# How a Minibinder Meets a Helical Site on a Peroxiredoxin

The target is a peroxiredoxin from Pseudomonadota; the sequence used here may be only one domain of it.

Target sequence: MPLSATAHSTATAYRVRLQDPAGHEWWADEPVSNGGGDTAPDPVQLVLSGLCACTTITVQMYAQRKGWPLSGVRVHATLNPAGDPPRGEANHIARELHLEGALDAEQRERLLQIANACPVHKLLSGSLVVDTTVHA

The site is mostly helical. Target residues T58, M61, Y62, R65 and K66 lie on it, as do E106, R110, Q113, I114, N116, A117, H121, K122 and S125, with P119 close by. It therefore offers greasy surface (M61, I114), several positive charges (R65, K66, R110, K122) and one negative charge (E106).

The binder is a 92-residue minibinder. Its helix 2 supplies most of the contacts, and helices 3 and 4 supply the rest.

Starting sequence: MRFESETERMTAIFEELFDEFAGDVGSEEQREKAVDMMLFAYEMNGGRFADAALGLLFQVSGLMSYSEFEANEELQARALAAFERLEREYSQ

A model of the two together, with the target as the first chain:
Amino acid sequence: MPLSATAHSTATAYRVRLQDPAGHEWWADEPVSNGGGDTAPDPVQLVLSGLCACTTITVQMYAQRKGWPLSGVRVHATLNPAGDPPRGEANHIARELHLEGALDAEQRERLLQIANACPVHKLLSGSLVVDTTVHA
Amino acid sequence: MRFESETERMTAIFEELFDEFAGDVGSEEQREKAVDMMLFAYEMNGGRFADAALGLLFQVSGLMSYSEFEANEELQARALAAFERLEREYSQ
């Protein structure tokens, strides 16, 4: 079954209510410098958070399958830490993993490598087609 | 040859892929690690994003970083073609 999400504008610019088919709810906004209310992350931060969450879960799942004593995972992602790229050059996301637990060096290296199996990583680094239609 | 499970089939395919691309330079230990991680990546991606598994092959074998593989369109195409060939050969 396809994944989907819906956004609804609100009476307050630019606070947006987001939902999925199961009824989970979350929010987006814009910073005050862009005319928003800064009441929720901006859309780019939501994209980065999706990568962070997917990475966290991927690492947890792998460690669980191996029976490794992973007690905590934190993931931090930064878009273009060296500044915006020149026109025509790719954006860069720096991703930092922080692993807690009684893990040896080999286990830590393997968890670092498995982070690349994250489906959101593949989605973001691949080619995408966005088709747009308008409805009255 | 018949396989008792999809996991057995994919394991055999990933073993052959490792041997084809990294057999000359990869250790037995790297082979075991790579195949285990490739299988996990394949399952994690619902069997639709085989190239995620392919990137791990090159990373774990030490041939290149994952991001270097992502930037190499020619190698990606060759690795994917090899995977698809093996998928057909093991399609029983």

Structures and outcomes alike are computed, not measured: they are plausible predictions from a structural model that no experiment has checked. Each step below tests one change on the parent sequence, the best design so far.

## Step 1: F40H

Changing F40 to histidine is predicted to impair binding, so the parent sequence stays as it is. F40 sits on helix 2, where its ring lies against target residues T58, M61, Y62, R65 and I114. H40 keeps most of this packing and adds hydrogen bonds to the backbone of T58 and to R65, but it no longer packs against T58. A likely reason is that a polar ring suits these largely greasy surroundings less well than phenylalanine does.

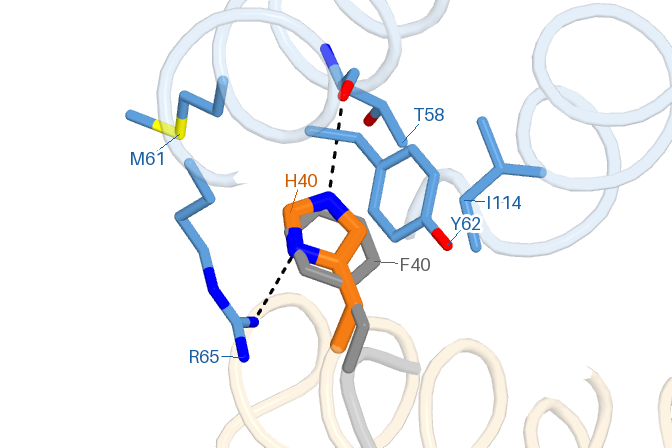
F40H, with the old side chain in gray, the new one in orange and target residues T58, M61, Y62, R65 and I114 in blue. In every panel, a dashed line is a polar contact in that particular model; the text counts only contacts that most of the models share.

## Step 2: D36L

The predicted effect of replacing D36 with leucine is strongly negative, and the change is not kept. D36, on helix 2, hydrogen-bonds to target Y62 and forms salt bridges with K66 and R110. L36 has only slight contact with K66, and the binder's modelled placement shifts. Leucine has no charge to offer two positive partners, which probably accounts for much of the loss.

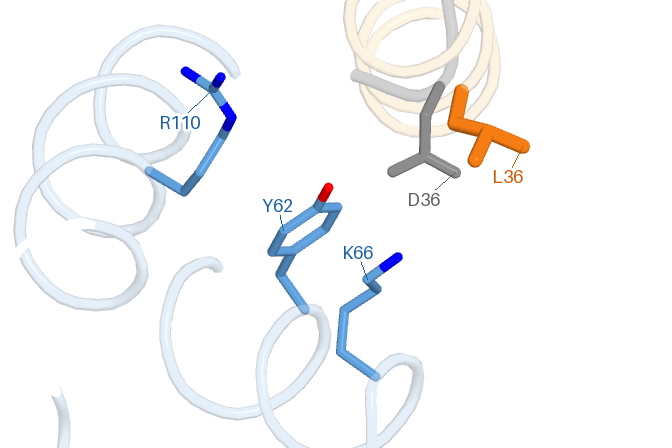
D36L beside target residues Y62, K66 and R110.

## Step 3: Y66S

Putting serine in place of Y66 is predicted to impair binding; the parent sequence is retained. Y66, on helix 4, packs against target N116 and H121. S66 still reaches N116 but loses H121. Elsewhere, A52 and L56 of the binder gain contacts with K122 and I114, while F40 loses its packing on T58 and E70 its hydrogen bond to S125. Serine is probably too small to fill the space the tyrosine ring occupied.

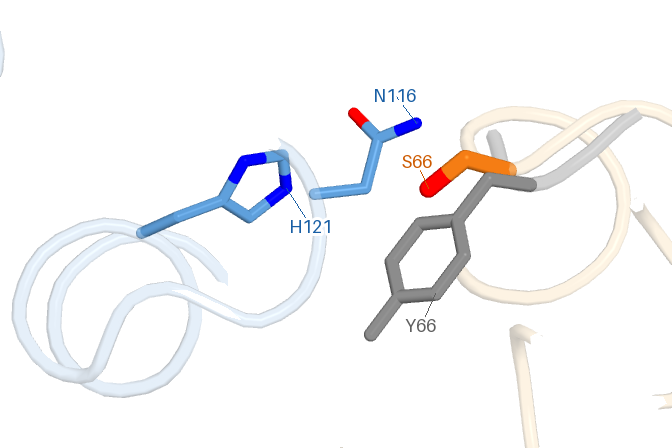
Y66S beside target residues N116 and H121.

## Step 4: E70D

With E70 shortened to aspartate, binding is predicted to be worse, so glutamate remains. E70 is on helix 4 and hydrogen-bonds to target H121 and S125. D70 keeps the bond to S125 and gains a salt bridge with K122, but it loses H121. The charge is the same and only the length differs, so the shorter side chain may simply be a poorer fit for this pair of partners.

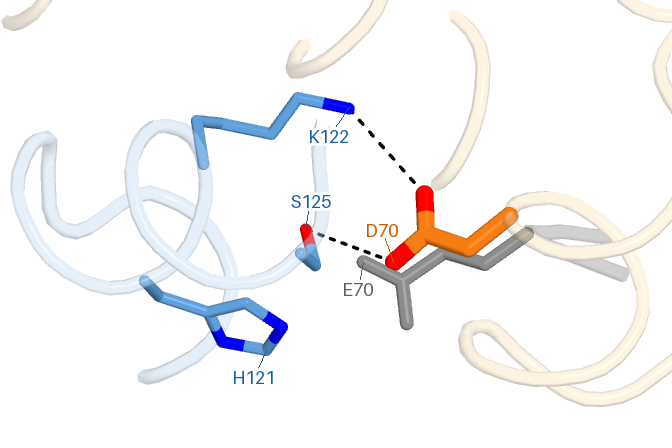
E70D beside target residues H121, K122 and S125.

## Step 5: M37D

Swapping M37 for aspartate has a negative predicted effect, and the parent sequence does not change. M37, on helix 2, packs against target Y62, R110, Q113 and I114. D37 forms a hydrogen bond to Y62 and a salt bridge with R110, but gives up packing on R110 and Q113. Meanwhile the neighboring D36 loses its own bonds to Y62 and R110. The new acid seems largely to take over partners that D36 already had, at the cost of greasy contact.

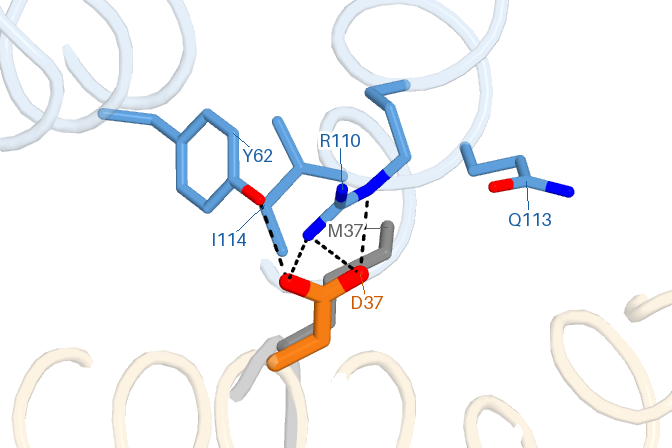
M37D beside target residues Y62, R110, Q113 and I114.

## Step 6: F40Y

Tyrosine at position 40 is predicted to impair binding, and F40 is kept. The ring still packs against target T58, Y62, R65 and I114, and it gains a hydrogen bond to the backbone of T58. Its contact with M61 is gone. As with histidine, the extra hydrogen bond does not make up for placing a polar group in a mostly greasy spot, if that is indeed the cause.

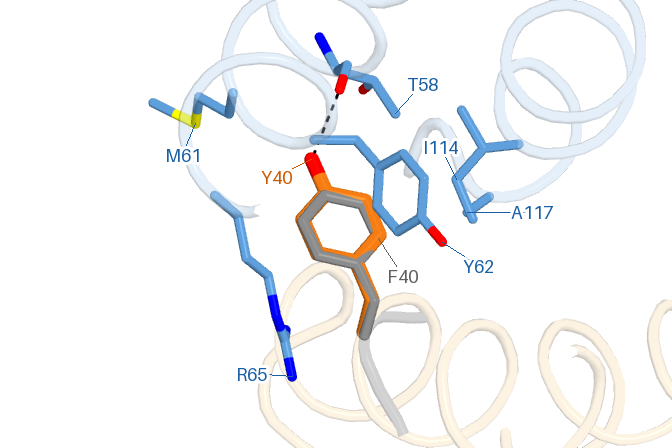
F40Y beside target residues T58, M61, Y62, R65, I114 and A117.

## Step 7: E29D

Trading E29 for aspartate is predicted to leave binding about the same, so the parent sequence stands. E29, on helix 2, lies near target E106, and two negative charges close together tend to repel. D29 is also negative and also near E106. The change leaves the unfavorable pairing in place, which fits the flat result.

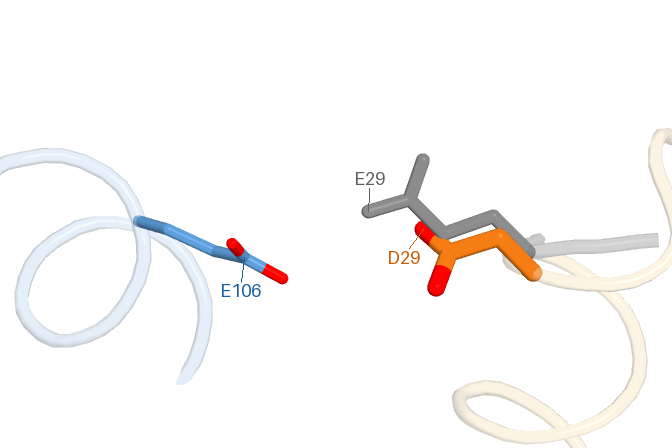
E29D beside target residue E106.

## Step 8: M37I

Isoleucine at position 37 is predicted to weaken binding, and methionine stays. M37 touches target Y62, R110, Q113 and I114; I37 touches only R110 and I114. Both side chains are greasy, so the likely difference is shape: isoleucine is shorter and branched, and covers less of this surface.

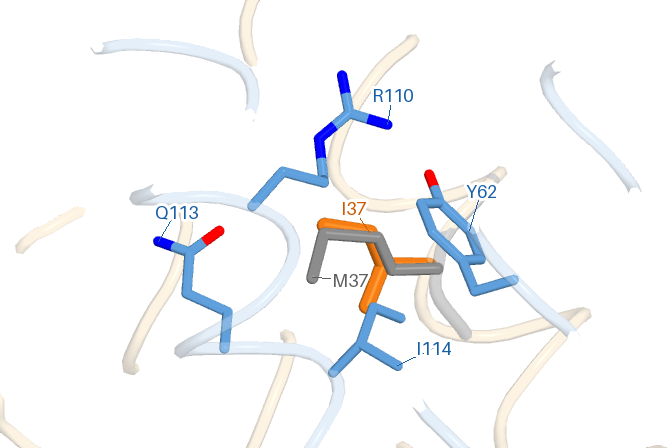
M37I beside target residues Y62, R110, Q113 and I114.

## Step 9: F40L

The change from F40 to leucine is predicted to impair binding severely, and it is dropped. L40 still packs against target Y62, R65 and I114, but contact with T58 and M61 disappears. Leucine is greasy too, so polarity cannot be the problem here. Its smaller size, without an aromatic ring, probably leaves part of the space unfilled.

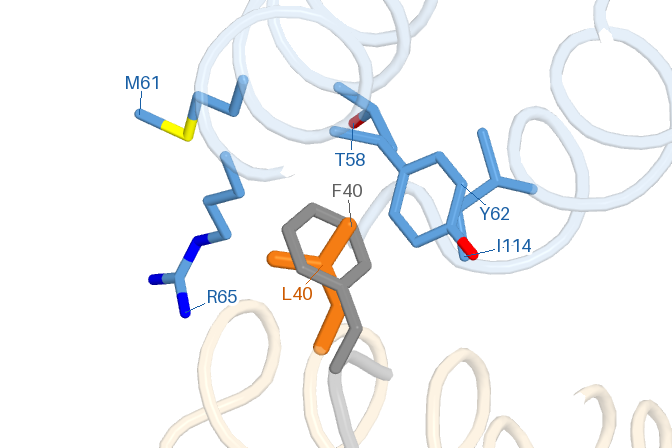
F40L beside target residues T58, M61, Y62, R65 and I114.

## Step 10: K33E

Reversing the charge of K33 to glutamate is predicted to improve binding, and E33 joins the parent sequence. K33, on helix 2, forms a salt bridge with target E106 and packs against E106 and R110. E33 gives up E106, makes a salt bridge with K66 and still packs against R110. Around it, D36 gains a salt bridge with R65 but loses its bonds to Y62 and R110, and E29 is no longer close to E106. A negative side chain plausibly suits a region where R65, K66 and R110 outnumber the single acid.

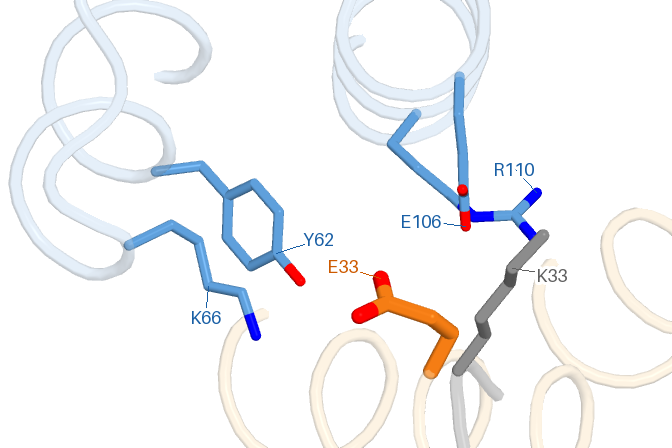
K33E beside target residues Y62, K66, E106 and R110.

## Step 11: F40W

Tryptophan at position 40, now tested alongside E33, is predicted to impair binding, so F40 remains. W40 touches the same five target residues as phenylalanine: T58, M61, Y62, R65 and I114. The differences lie around it. E33 loses its salt bridge with K66, E43 loses one with R65, and N45 no longer packs against P119, while D36 gains a hydrogen bond to Y62. The larger ring may fit only by disturbing its neighbors.

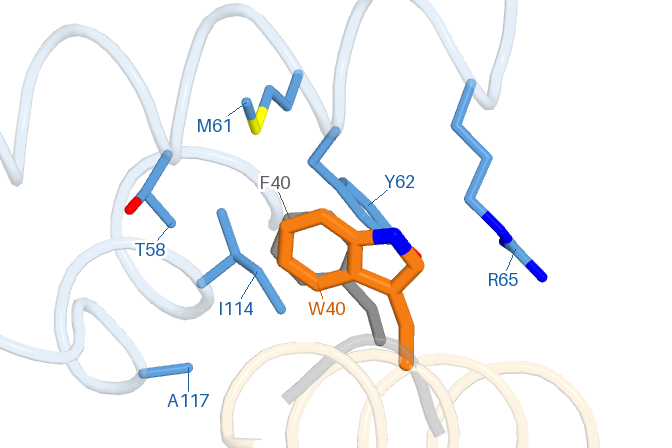
F40W beside target residues T58, M61, Y62, R65, I114 and A117.

## Step 12: D51A

Cutting D51 back to alanine is predicted to impair binding, and the parent sequence keeps its aspartate. D51, on helix 3, forms a salt bridge with target K122. A51 has only slight contact with that lysine, and E29 again lies near E106. The simplest reading is that K122 loses a partner of opposite charge.

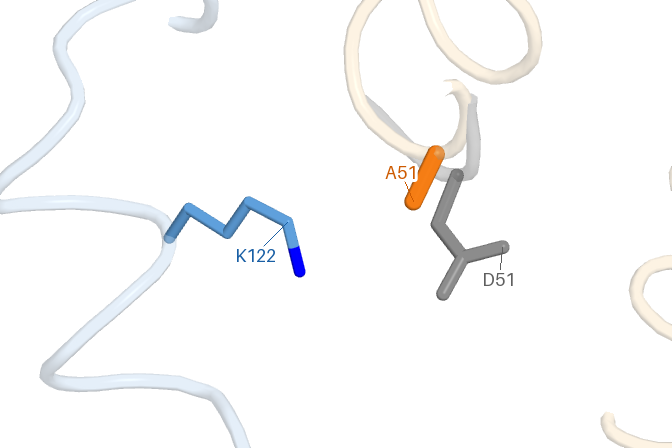
D51A beside target residue K122.

## Step 13: D36I

Isoleucine in place of D36 has a strongly negative predicted effect and is not adopted. In the current parent sequence, D36 makes salt bridges with target R65 and K66. I36 packs against Y62 instead, and both salt bridges vanish. This echoes the leucine result: greasy contact appears to be a poor substitute for negative charge here.

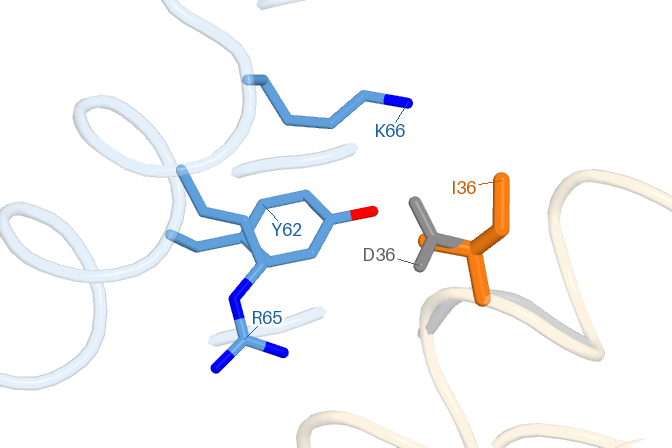
D36I beside target residues Y62, R65 and K66.

## Step 14: M37D

Aspartate at position 37, retried now that E33 is present, is predicted to impair binding greatly; M37 stays. D37 forms salt bridges with target K66 and R110 and a hydrogen bond to Y62, but loses the packing on R110, Q113 and I114. E33 also loses its salt bridge with K66. With acids already at 33 and 36, another negative charge probably adds competition more than attraction.

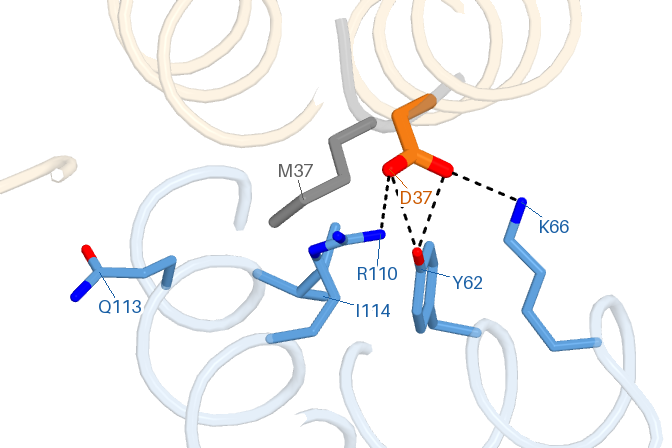
M37D beside target residues Y62, K66, R110, Q113 and I114.

## Step 15: E70Y

Tyrosine at position 70 is predicted to be far worse for binding, and E70 is retained. The glutamate hydrogen-bonds to target H121. Y70 loses that bond and has only slight contact with K122. A bulky, uncharged ring seems a poor replacement for an acid beside these residues.

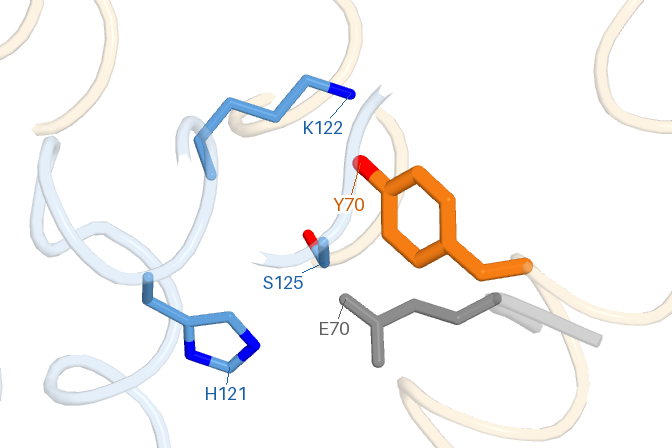
E70Y beside target residues H121, K122 and S125.

## Step 16: Y66R

Arginine in place of Y66 is predicted to impair binding, leaving the parent sequence unchanged. R66 still packs against target N116 but, like serine before it, loses H121. Q59 and E70 also lose their hydrogen bonds to N116 and H121, while V60 gains packing on R110. Arginine is long, so size alone does not explain the result; the missing aromatic ring may matter.

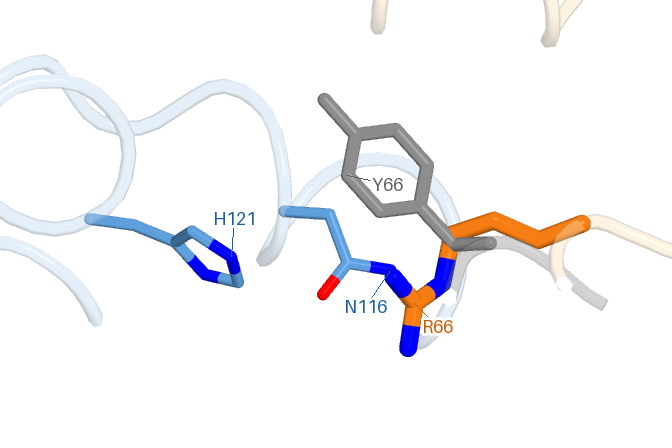
Y66R beside target residues N116 and H121.

## Step 17: M44R

Exchanging M44 for arginine is predicted to improve binding, and R44 enters the parent sequence beside E33. M44, on helix 2, packs against target T58, M61 and P119. R44 keeps the packing on M61 and P119 and hydrogen-bonds to T58, although E29 again sits near E106. Arginine's long side chain can lie against greasy neighbors while its charged end bonds to a polar one, which may be the advantage.

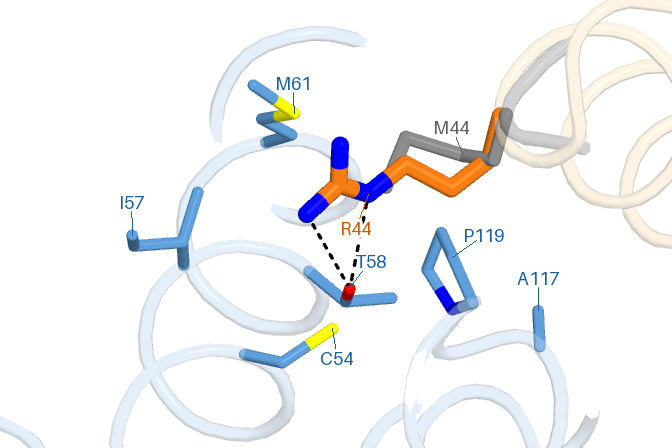
M44R beside target residues C54, I57, T58, M61, A117 and P119.

## Step 18: V60N

Asparagine at position 60 is predicted to impair binding, so V60 stays. V60, on helix 3, has only slight contact with target R110 and Q113. N60 gains a hydrogen bond to Q113, and E29 moves out of E106's reach. Both differences look favorable, so the contacts do not explain the outcome.

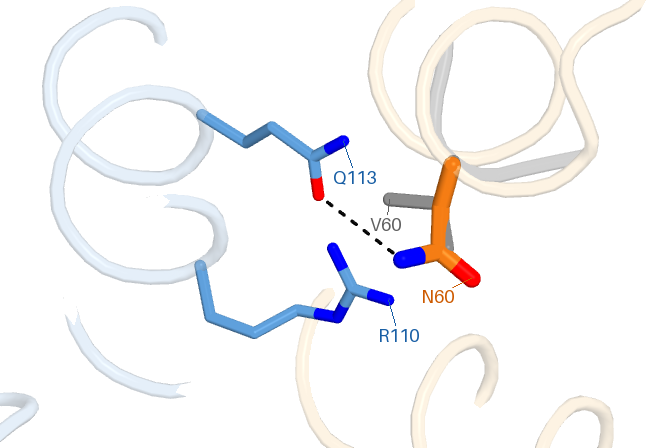
V60N beside target residues R110 and Q113.

## The final design

The best design carries two changes, K33E and M44R, and is predicted to bind far better than the starting sequence. The model is confident in this interface, but whether the protein truly binds remains unknown.

Final sequence: MRFESETERMTAIFEELFDEFAGDVGSEEQREEAVDMMLFAYERNGGRFADAALGLLFQVSGLMSYSEFEANEELQARALAAFERLEREYSQ

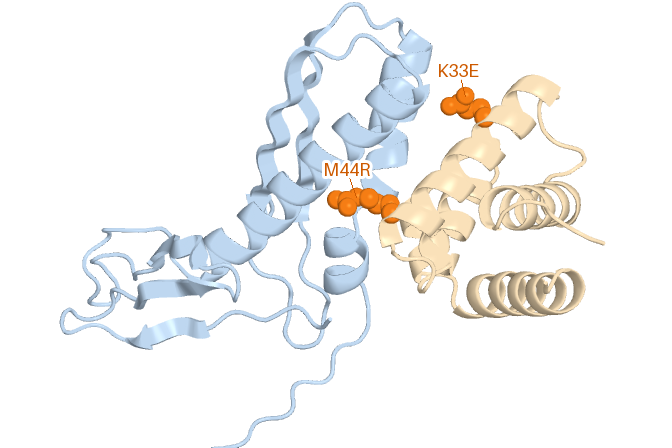
The whole final complex, with the target in pale blue, the binder in pale orange and the side chains that differ from the start as orange spheres.

## What this target wants from a binder

The predictions favor a helix 2 that combines a greasy center with negative charge. At position 40, keep phenylalanine: histidine, tyrosine, leucine and tryptophan all fare worse, which suggests a need for a ring that is both greasy and no larger. At 37, methionine's long, flexible side chain is favored over isoleucine and aspartate.

Acids suit the stretch facing target R65, K66 and R110. Keep aspartate at 36, where greasy replacements are predicted to be very costly, and glutamate at 33. More acid is not always better, as aspartate at 37 shows. At 44, arginine is favored over methionine, with packing on M61 and P119 plus a hydrogen bond to T58.

Toward target H121 and K122, the predictions favor tyrosine at 66, glutamate at 70 and an acid at 51. Avoid losing contact with H121, which happens in every unfavorable change at 66 and 70. Position 29 tolerates either acid, though both sit near E106, and no uncharged or positive residue is tested there. Finally, a new hydrogen bond is no guarantee of gain: several changes here add one and are still predicted to bind less well.